# Side-chain replacements in a minibinder for a Nocardiopsaceae ATPase domain

The target is a histidine kinase/HSP90-like ATPase domain-containing protein from Nocardiopsaceae.

Target sequence, possibly a single domain: MNESLTVPASAAMVPVVRHGVAALLAGFDRVDDAELIASELVTSAVRASTGAITVGVTDTGTVRIKVTDQRGHRPRRAGDFAVDEDAPDGLGLCSTLADAMGATCFRSGDYTTWAELSPGPALH

Starting binder sequence: MSNAFKKAKGKSKAELKKDLKQLKKLDKQVEDMLENRPGISPETRDYLEMMLKELKKVIKEIEEMLAA

In silico complex, binder last:
Amino acid sequence: MNESLTVPASAAMVPVVRHGVAALLAGFDRVDDAELIASELVTSAVRASTGAITVGVTDTGTVRIKVTDQRGHRPRRAGDFAVDEDAPDGLGLCSTLADAMGATCFRSGDYTTWAELSPGPALH
Amino acid sequence: MSNAFKKAKGKSKAELKKDLKQLKKLDKQVEDMLENRPGISPETRDYLEMMLKELKKVIKEIEEMLAA
């Protein structure tokens, strides 16, 4: 499964994205974690973006939530992209819940933050 | 009614029109999921309908701001 939702950069979109993520991941045993992660990623993007925000959800056995915004953080070096190693520091809930996370800034000014969730053992 | 777009009243009419266009595109995308995807679970249907309800509320608010 590979779907995306594009929304204006507005806090009013956080509930819309949560419902959309839950719909796309219906039956995933960690859907509640995915909703909370998406909420934090979109909230961060709303604060930073000058344009629309795109939320991507993929499921290939591992769920990946990807949020792309237009915050204009460009790589300092000559490459087309760079990893933002400080992203986990500002995204405490994602760092706690996700099995892996990262962020990348692009020469275009696009900024992508992603989190991965594996299906867990039975939840407590 | 979503009051979050009340606080966005500082946006220009051009920005609101851009937001409205994006929201209507998303609304159509979600309607297509409900209408054209066979075998969606009741749980998925419920979430998509909740999403549509929120989208239509925000669209109506922006349309009212643009008409003022």

All structures and changes in binding described here are computational predictions, and none has been checked by experiment.

## Trial 1: Ala4Ile + Leu48Val

This pair is predicted to weaken binding, so the starting binder remains the working design. Binder Leu48 rests against the target's helical Ala23, which the shorter valine hardly reaches, while Ile4 finds no lasting contact. Binder Gln29 also loses its hydrogen bond to the backbone of target Ser4. Contacts gained elsewhere apparently do not make up for these losses.

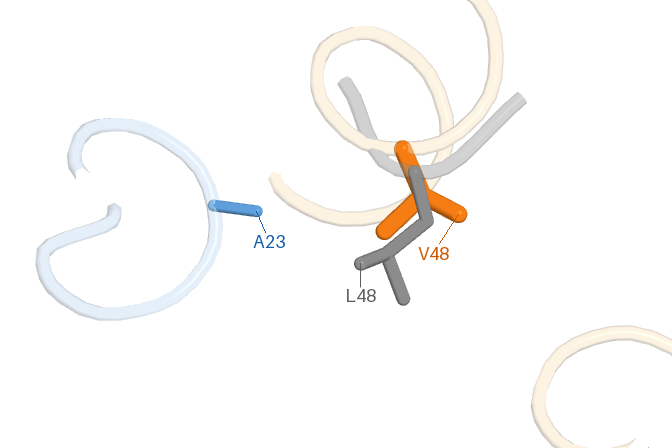
Leu48Val beside target Ala23, with the old side chain gray, the new one orange and target residues blue. Each close-up shows one of several predicted models, with close polar atoms joined by dashes; the text follows the consensus of the predictions, so the two can differ.

## Trial 2: Lys11Arg + Leu55Met

These replacements are predicted to be harmless, but are not kept. In a binder loop, arginine hydrogen-bonds to the backbone of target Ala9, which lysine only grazed. In the third helix, methionine takes over leucine's hydrophobic contact with target Val16. Each preserves the original chemical character, which may explain the tolerance.

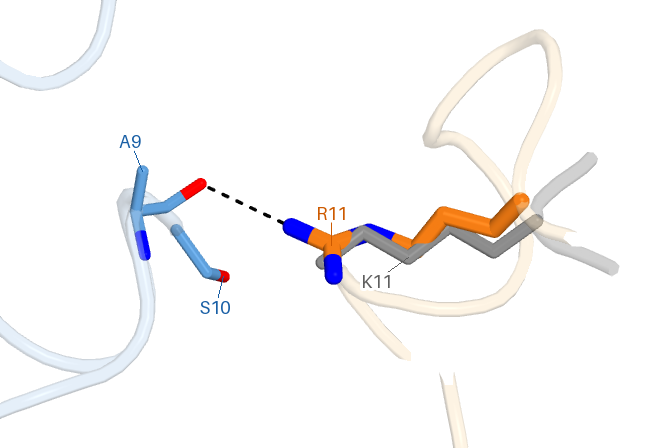
Lys11Arg with target Ala9 and Ser10.

## Trial 3: Phe5Leu + Glu54Met

Predicted binding is essentially unchanged, and the working design stays. Leucine gives up the contacts that Phe5, in the binder's first helix, made with target Ser10 and Ala12. Methionine lies against target Pro15, Val16 and His19, a surface that glutamate scarcely engaged. The loss and gain may cancel, or both may be minor.

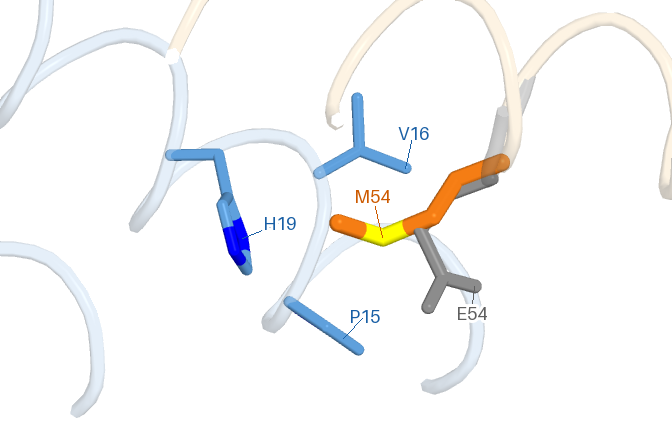
Glu54Met with target Pro15, Val16 and His19.

## Trial 4: Phe5Tyr + Asp19Pro

Together these are predicted to weaken binding greatly and are dropped. Binder Tyr5 no longer holds target Ser10 and Ala12. Pro19 still meets target Pro8, but the binder shifts and its Gln22 stops resting against target Thr6. Proline lacks the backbone NH that a helix uses for hydrogen bonding, so disturbance of the second helix is a plausible cause.

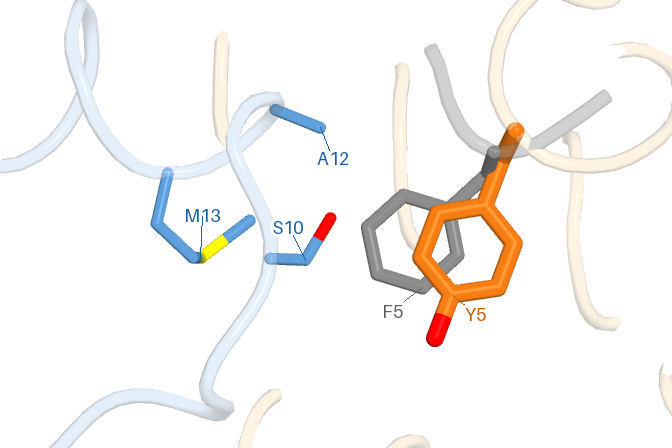
Phe5Tyr with target Ser10, Ala12 and Met13.

## Trial 5: Ala4Val + Tyr47Asn

This pair is predicted to strengthen binding, and both replacements enter the working design. Asparagine, in the binder's third helix, keeps tyrosine's contacts with target Ala22 and Ala23 and adds a hydrogen bond to target His19. Binder Thr44 gains one to the backbone of target Ala23. Since Val4 has no persistent partner, the compact amide is the likelier contributor, although it is not tested alone.

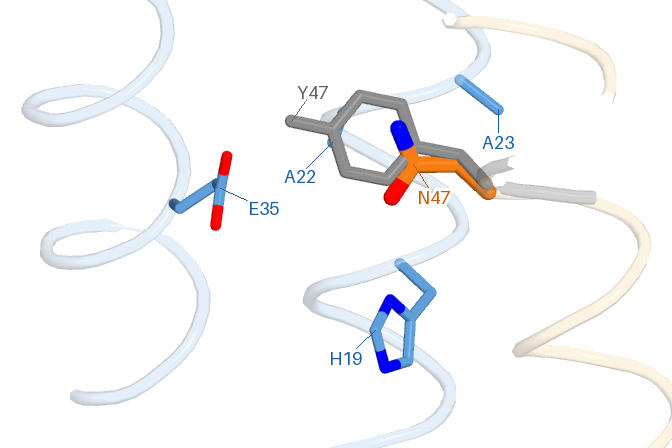
Tyr47Asn with target His19, Ala22, Ala23 and Glu35.

## Trial 6: Met1Pro + Thr44Ala + Met50Ile

The combination is predicted to be harmless, without earning a place in the working design. Binder position 1 stays off the target, and Ile50 touches target His19 as methionine did. Ala44 remains against target Ala23 but forfeits threonine's hydrogen bond, suggesting that this bond is dispensable.

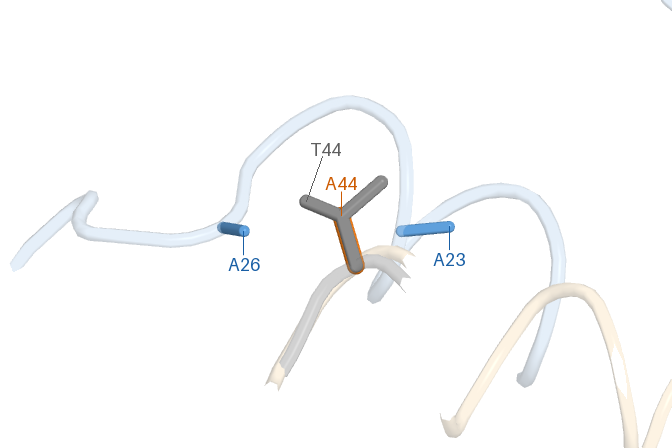
Thr44Ala with target Ala23 and Ala26.

## Trial 7: Leu23Ile + Leu48Asp + Met51Tyr

These replacements are predicted to be very harmful and are discarded. No reliable bound arrangement emerges, so only the old contacts offer clues. Binder Leu23 touched target Pro8 and Met13, Leu48 covered target Ala23, and Met51 lay across target Leu5, His19 and Gly20. Aspartate would put a charge against a methyl group, and a rigid tyrosine ring may not fit where flexible methionine did.

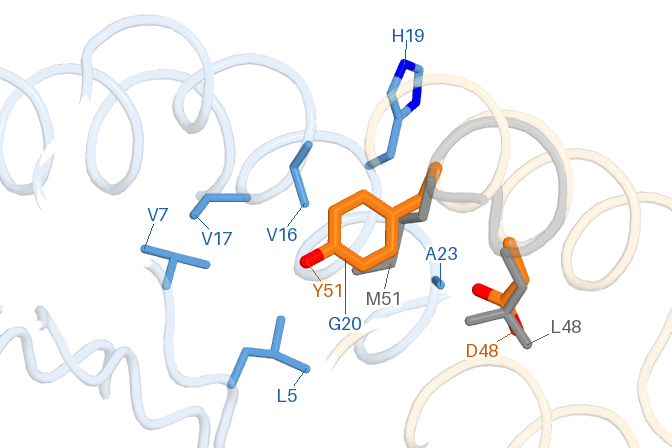
Met51Tyr and Leu48Asp laid onto the earlier design's pose, with target residues including Leu5, His19, Gly20 and Ala23.

## Trial 8: Phe5Ser + Gln29Leu + Glu43Trp

Predicted binding hardly moves, and none of these is kept. Binder Trp43 reaches target Ala26 and Val31 and hydrogen-bonds to the backbone of target Ala22, far more than glutamate did. However, Leu29 cannot make glutamine's bond to target Ser4, and the salt bridge from binder Arg37 to target Glu3 disappears. Ser5 gives up only a faint contact. Gains on the helical side may offset losses along the target's strand.

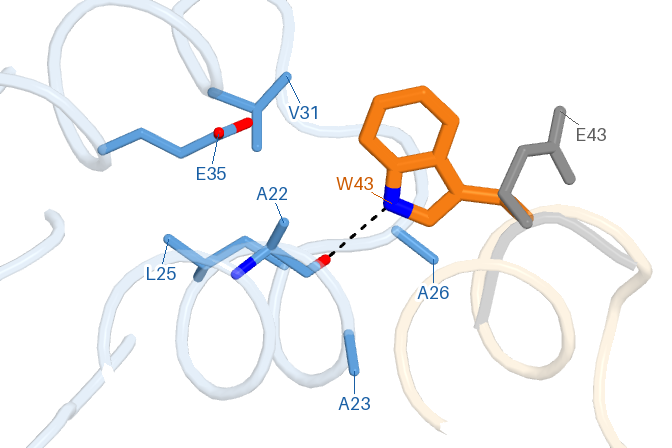
Glu43Trp with target residues including Ala22, Ala26 and Val31.

## Trial 9: Lys13Arg + Leu23Glu + Thr44Ala

This set is predicted to be helpful, and all of it joins the working design. Binder Arg13 stays clear of the target, Glu23 keeps leucine's contacts with target Pro8 and Met13, and Ala44 again sheds threonine's hydrogen bond. New contacts link binder Gln22, Leu55 and Val58 to target Pro8, Met13 and Ala12, respectively. The helices may settle more closely, but no single replacement can be credited.

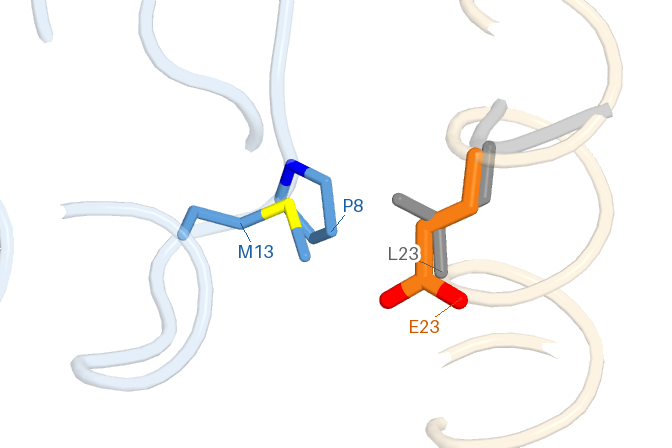
Leu23Glu with target Pro8 and Met13.

## Trial 10: Asp19Tyr + Glu43Tyr + Asn47Ile

These are predicted to weaken binding sharply and are rejected. The binder cannot be placed with confidence. Isoleucine removes the amide that bonded to target His19, and tyrosines add bulk beside target Pro8 and Ala26. Binder position 43 has already accommodated tryptophan, so suspicion falls more on positions 19 and 47.

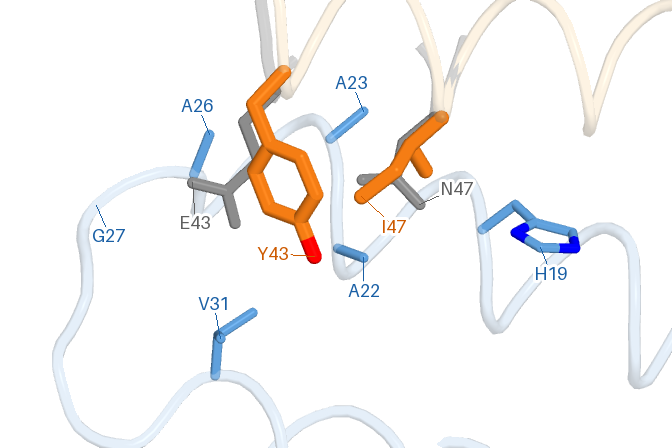
Asn47Ile and Glu43Tyr laid onto the earlier design's pose, with target residues including His19, Ala22, Ala23 and Ala26.

## Trial 11: Glu23Gln + Gln29Tyr + Glu54Gln

The trio is predicted to be strongly harmful, leaving the working design as it was. No dependable complex is modelled. Tyrosine replaces the binder amide that bonded to the backbone of target Ser4, and might crowd that strand. The glutamines remove negative charges near target Met13 and His19. The old contacts do not settle which change matters.

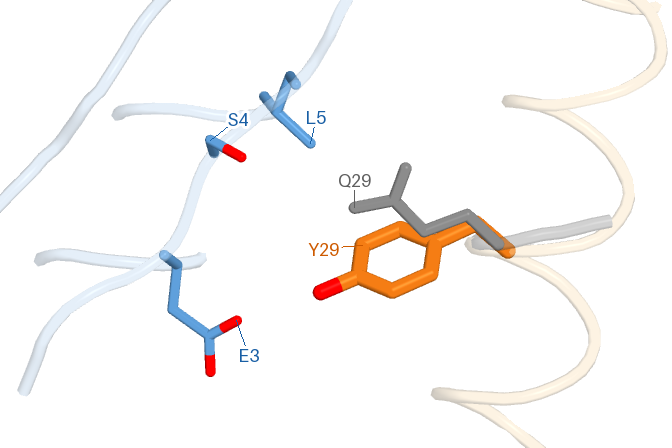
Gln29Tyr laid onto the earlier design's pose, with target Glu3, Ser4 and Leu5.

## Trial 12: Gln22Leu + Glu23Asp + Val58Ile

These replacements are predicted to be harmless and are not carried forward. Binder Leu22 touches target Pro8 but loses glutamine's contact with target Val7 and its hydrogen bond to the Thr6 backbone. Asp23 retains target Pro8 and Met13, while Ile58 retains target Ala12 and Met13. The lost bond seems affordable in this setting.

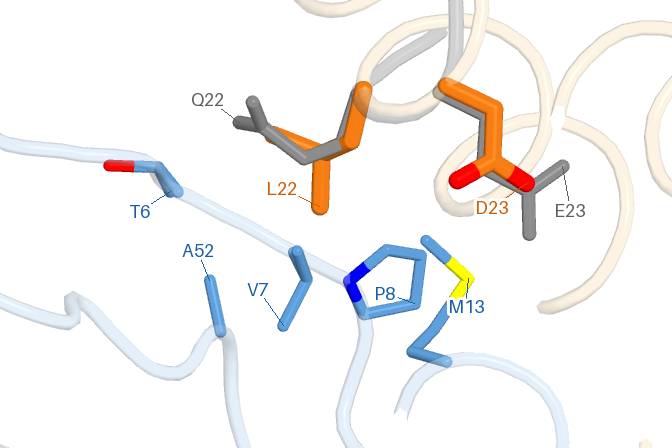
Gln22Leu and Glu23Asp with target residues including Thr6, Val7, Pro8 and Met13.

## Trial 13: Glu23Pro + Ala44Phe + Leu55Gln

This combination is predicted to weaken binding severely and is set aside. With no trustworthy placement of the binder, each replacement is suspect. Proline may distort its second helix, phenylalanine needs much more room against target Ala23, and glutamine brings a polar group to the hydrophobic target residues Met13 and Val16.

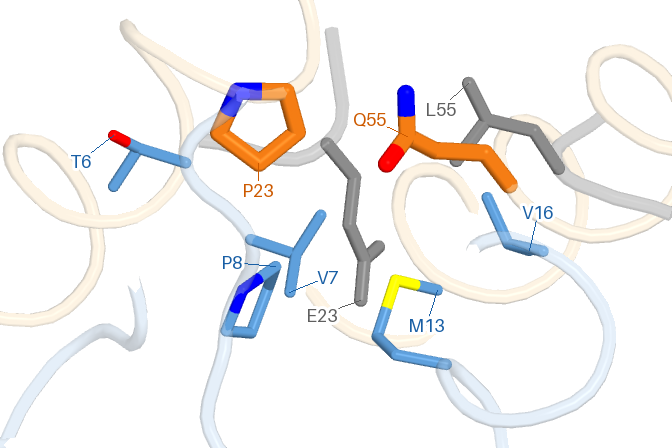
Glu23Pro and Leu55Gln with target residues including Pro8, Met13 and Val16.

## Trial 14: Lys11Arg + Leu26Phe

The pair is predicted to be very harmful and is not kept. The binder docks differently: Phe26 leaves leucine's partner, target Leu5, for target Arg18, Asp32, Glu35 and Leu36. Arg11 only brushes target His19, whereas lysine in the current working design bonds to the backbone of target Ala9. Lys11Arg was tolerated earlier, so the larger ring at position 26 is the likelier cause.

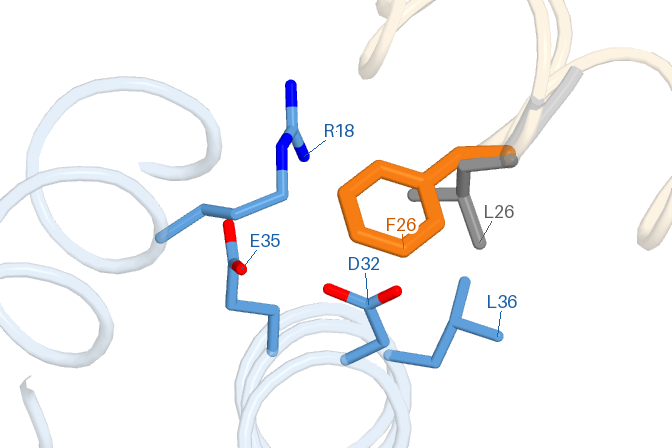
Leu26Phe with target Arg18, Asp32, Glu35 and Leu36, the old binder laid onto the new pose.

## Trial 15: Lys11Arg + Arg37His + Glu43Pro

These are predicted to weaken binding greatly, and the working design stands. The modelled binding mode is uncertain. Histidine, shorter and mostly neutral, is a poor substitute for the binder loop's Arg37 in pairing with target Glu3. Yet that bridge vanished without a net cost in trial 8, so proline in the third helix, beside target Ala26, may also contribute.

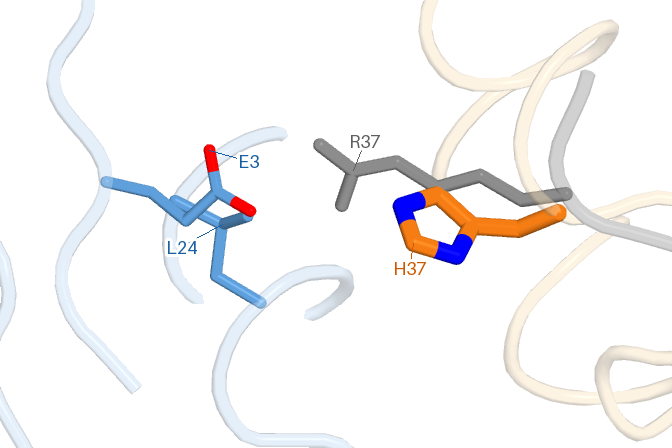
Arg37His laid onto the earlier design's pose, with target Glu3 and Leu24.

## Trial 16: Asp19Glu + Leu26Gly

This pair is predicted to be highly harmful and is dropped. No convincing complex forms in the prediction. Glutamate merely lengthens the acidic binder side chain beside target Pro8. Glycine, the more drastic change, removes the side chain facing target Leu5 and may also loosen the second helix.

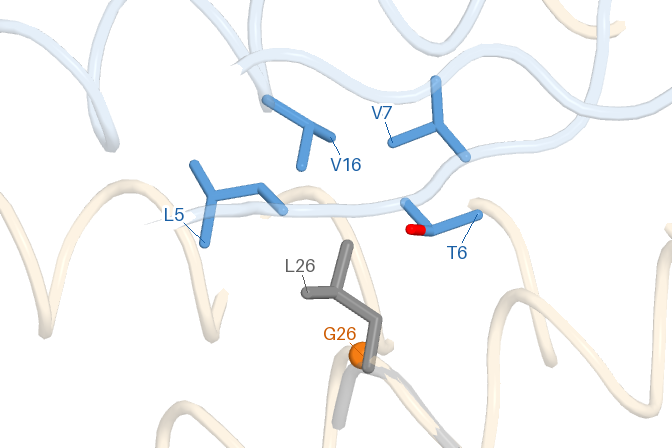
Leu26Gly laid onto the earlier design's pose, with target Leu5, Thr6, Val7 and Val16.

## Trial 17: Lys11Ala + Arg37Glu + Glu54Trp

Together these are predicted to weaken binding drastically, so none is retained. The binder's position is unresolved. Alanine removes the side chain that reached target Ala9, and binder Glu37 would face the like charge of target Glu3. Tryptophan might also crowd target Val16 and His19, although the slimmer methionine was accommodated there.

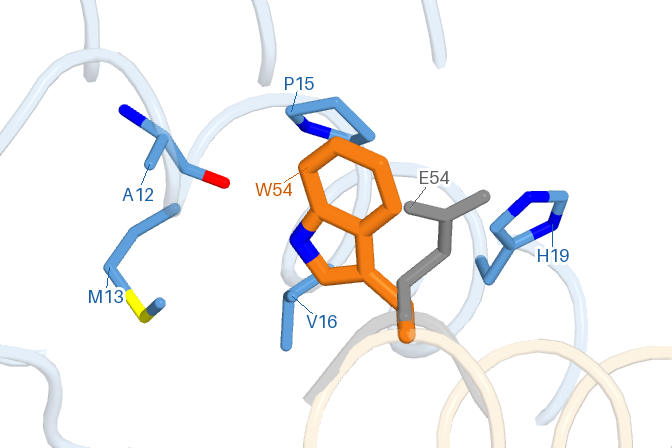
Glu54Trp laid onto the earlier design's pose, with target residues including Pro15, Val16 and His19.

## Trial 18: Leu26Thr + Met51His

These replacements are predicted to be severely harmful and are rejected. There is no reliable structure to inspect, but both original binder residues touched target Leu5, and Met51 extended across target Val16, His19 and Gly20. A short threonine and a polar histidine probably cover this largely nonpolar surface poorly.

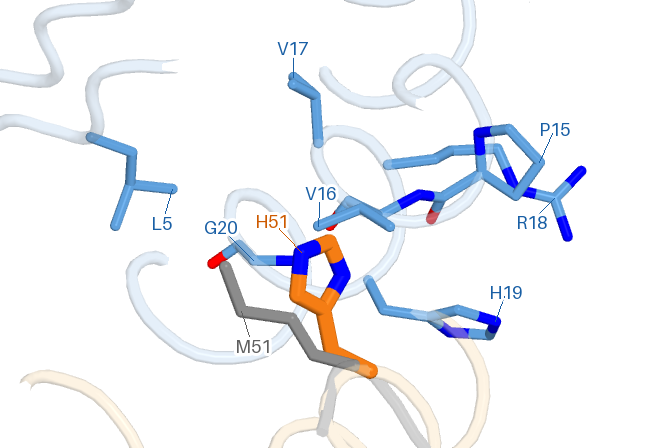
Met51His laid onto the earlier design's pose, with target residues including Leu5, Val16, His19 and Gly20.

## Trial 19: Glu23Ala + Gln29Glu

The pair is predicted to be harmless and is not adopted. Alanine at binder position 23 loses target Met13 and only skims target Pro8. Glu29 loses the bond to target Ser4, and binder Leu26 slips away from target Leu5. The contacts do not explain why this costs so little, but position 23 apparently needs no charge.

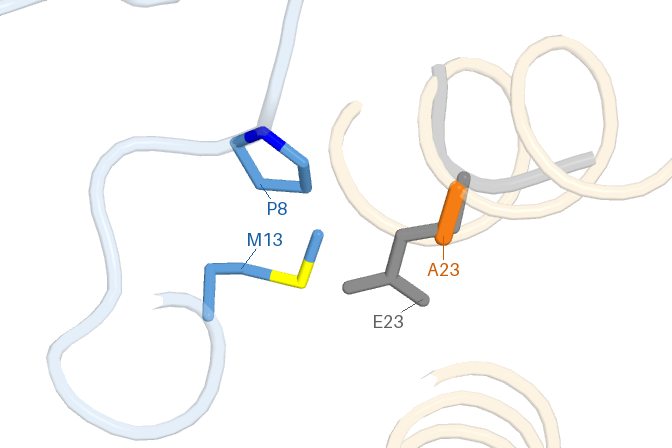
Glu23Ala with target Pro8 and Met13.

## The final design and what the target favors

The best design comes from trial 9 and carries Ala4Val + Lys13Arg + Leu23Glu + Thr44Ala + Tyr47Asn. It is predicted to bind much more strongly than the starting binder, with a confidently modelled interface.

Final binder sequence: MSNVFKKAKGKSRAELKKDLKQEKKLDKQVEDMLENRPGISPEARDNLEMMLKELKKVIKEIEEMLAA

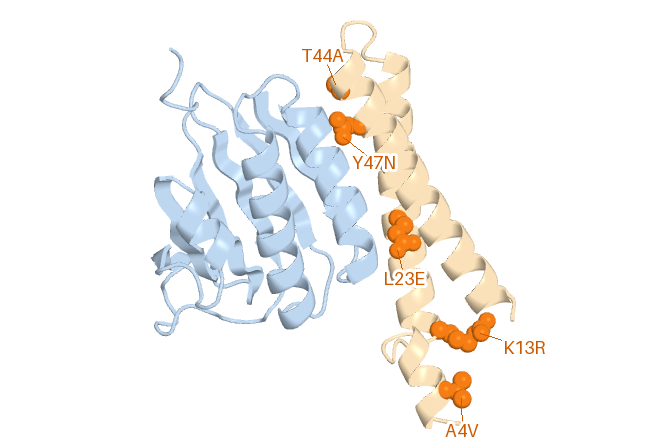
The final complex, with the target pale blue, the binder pale orange and side chains that differ from the start as orange spheres.

The predictions favor a hydrophobic center, with binder Leu26 and Met51 facing target Leu5, and binder Leu48, Met51, Leu55 and Val58 covering the target helix from Ala12 to Ala23. Methionine at 55 and isoleucine at 50 or 58 appear acceptable. Every set that replaces Leu26, Leu48 or Met51 fares worse, though none isolates them. Leu26 may also support the binder's fold, since its target contact can lapse without a net cost.

Around that center, the predictions favor asparagine at binder position 47 for target His19, a small residue at 44, and aspartate at 19 beside target Pro8. Binder Lys11, Gln22, Gln29 and Arg37 provide polar links to target Ala9, Thr6, Ser4 and Glu3, although several of these can be lost in tolerated combinations. Binder position 23 accepts glutamate, aspartate or alanine, and 43 has room for tryptophan.

As far as these combined replacements can show, the things to avoid are proline or glycine within the contacting helices, polar or charged groups at binder positions 48, 51 and 55, aromatic bulk at 26, 44 and 51, and a negative charge facing target Glu3.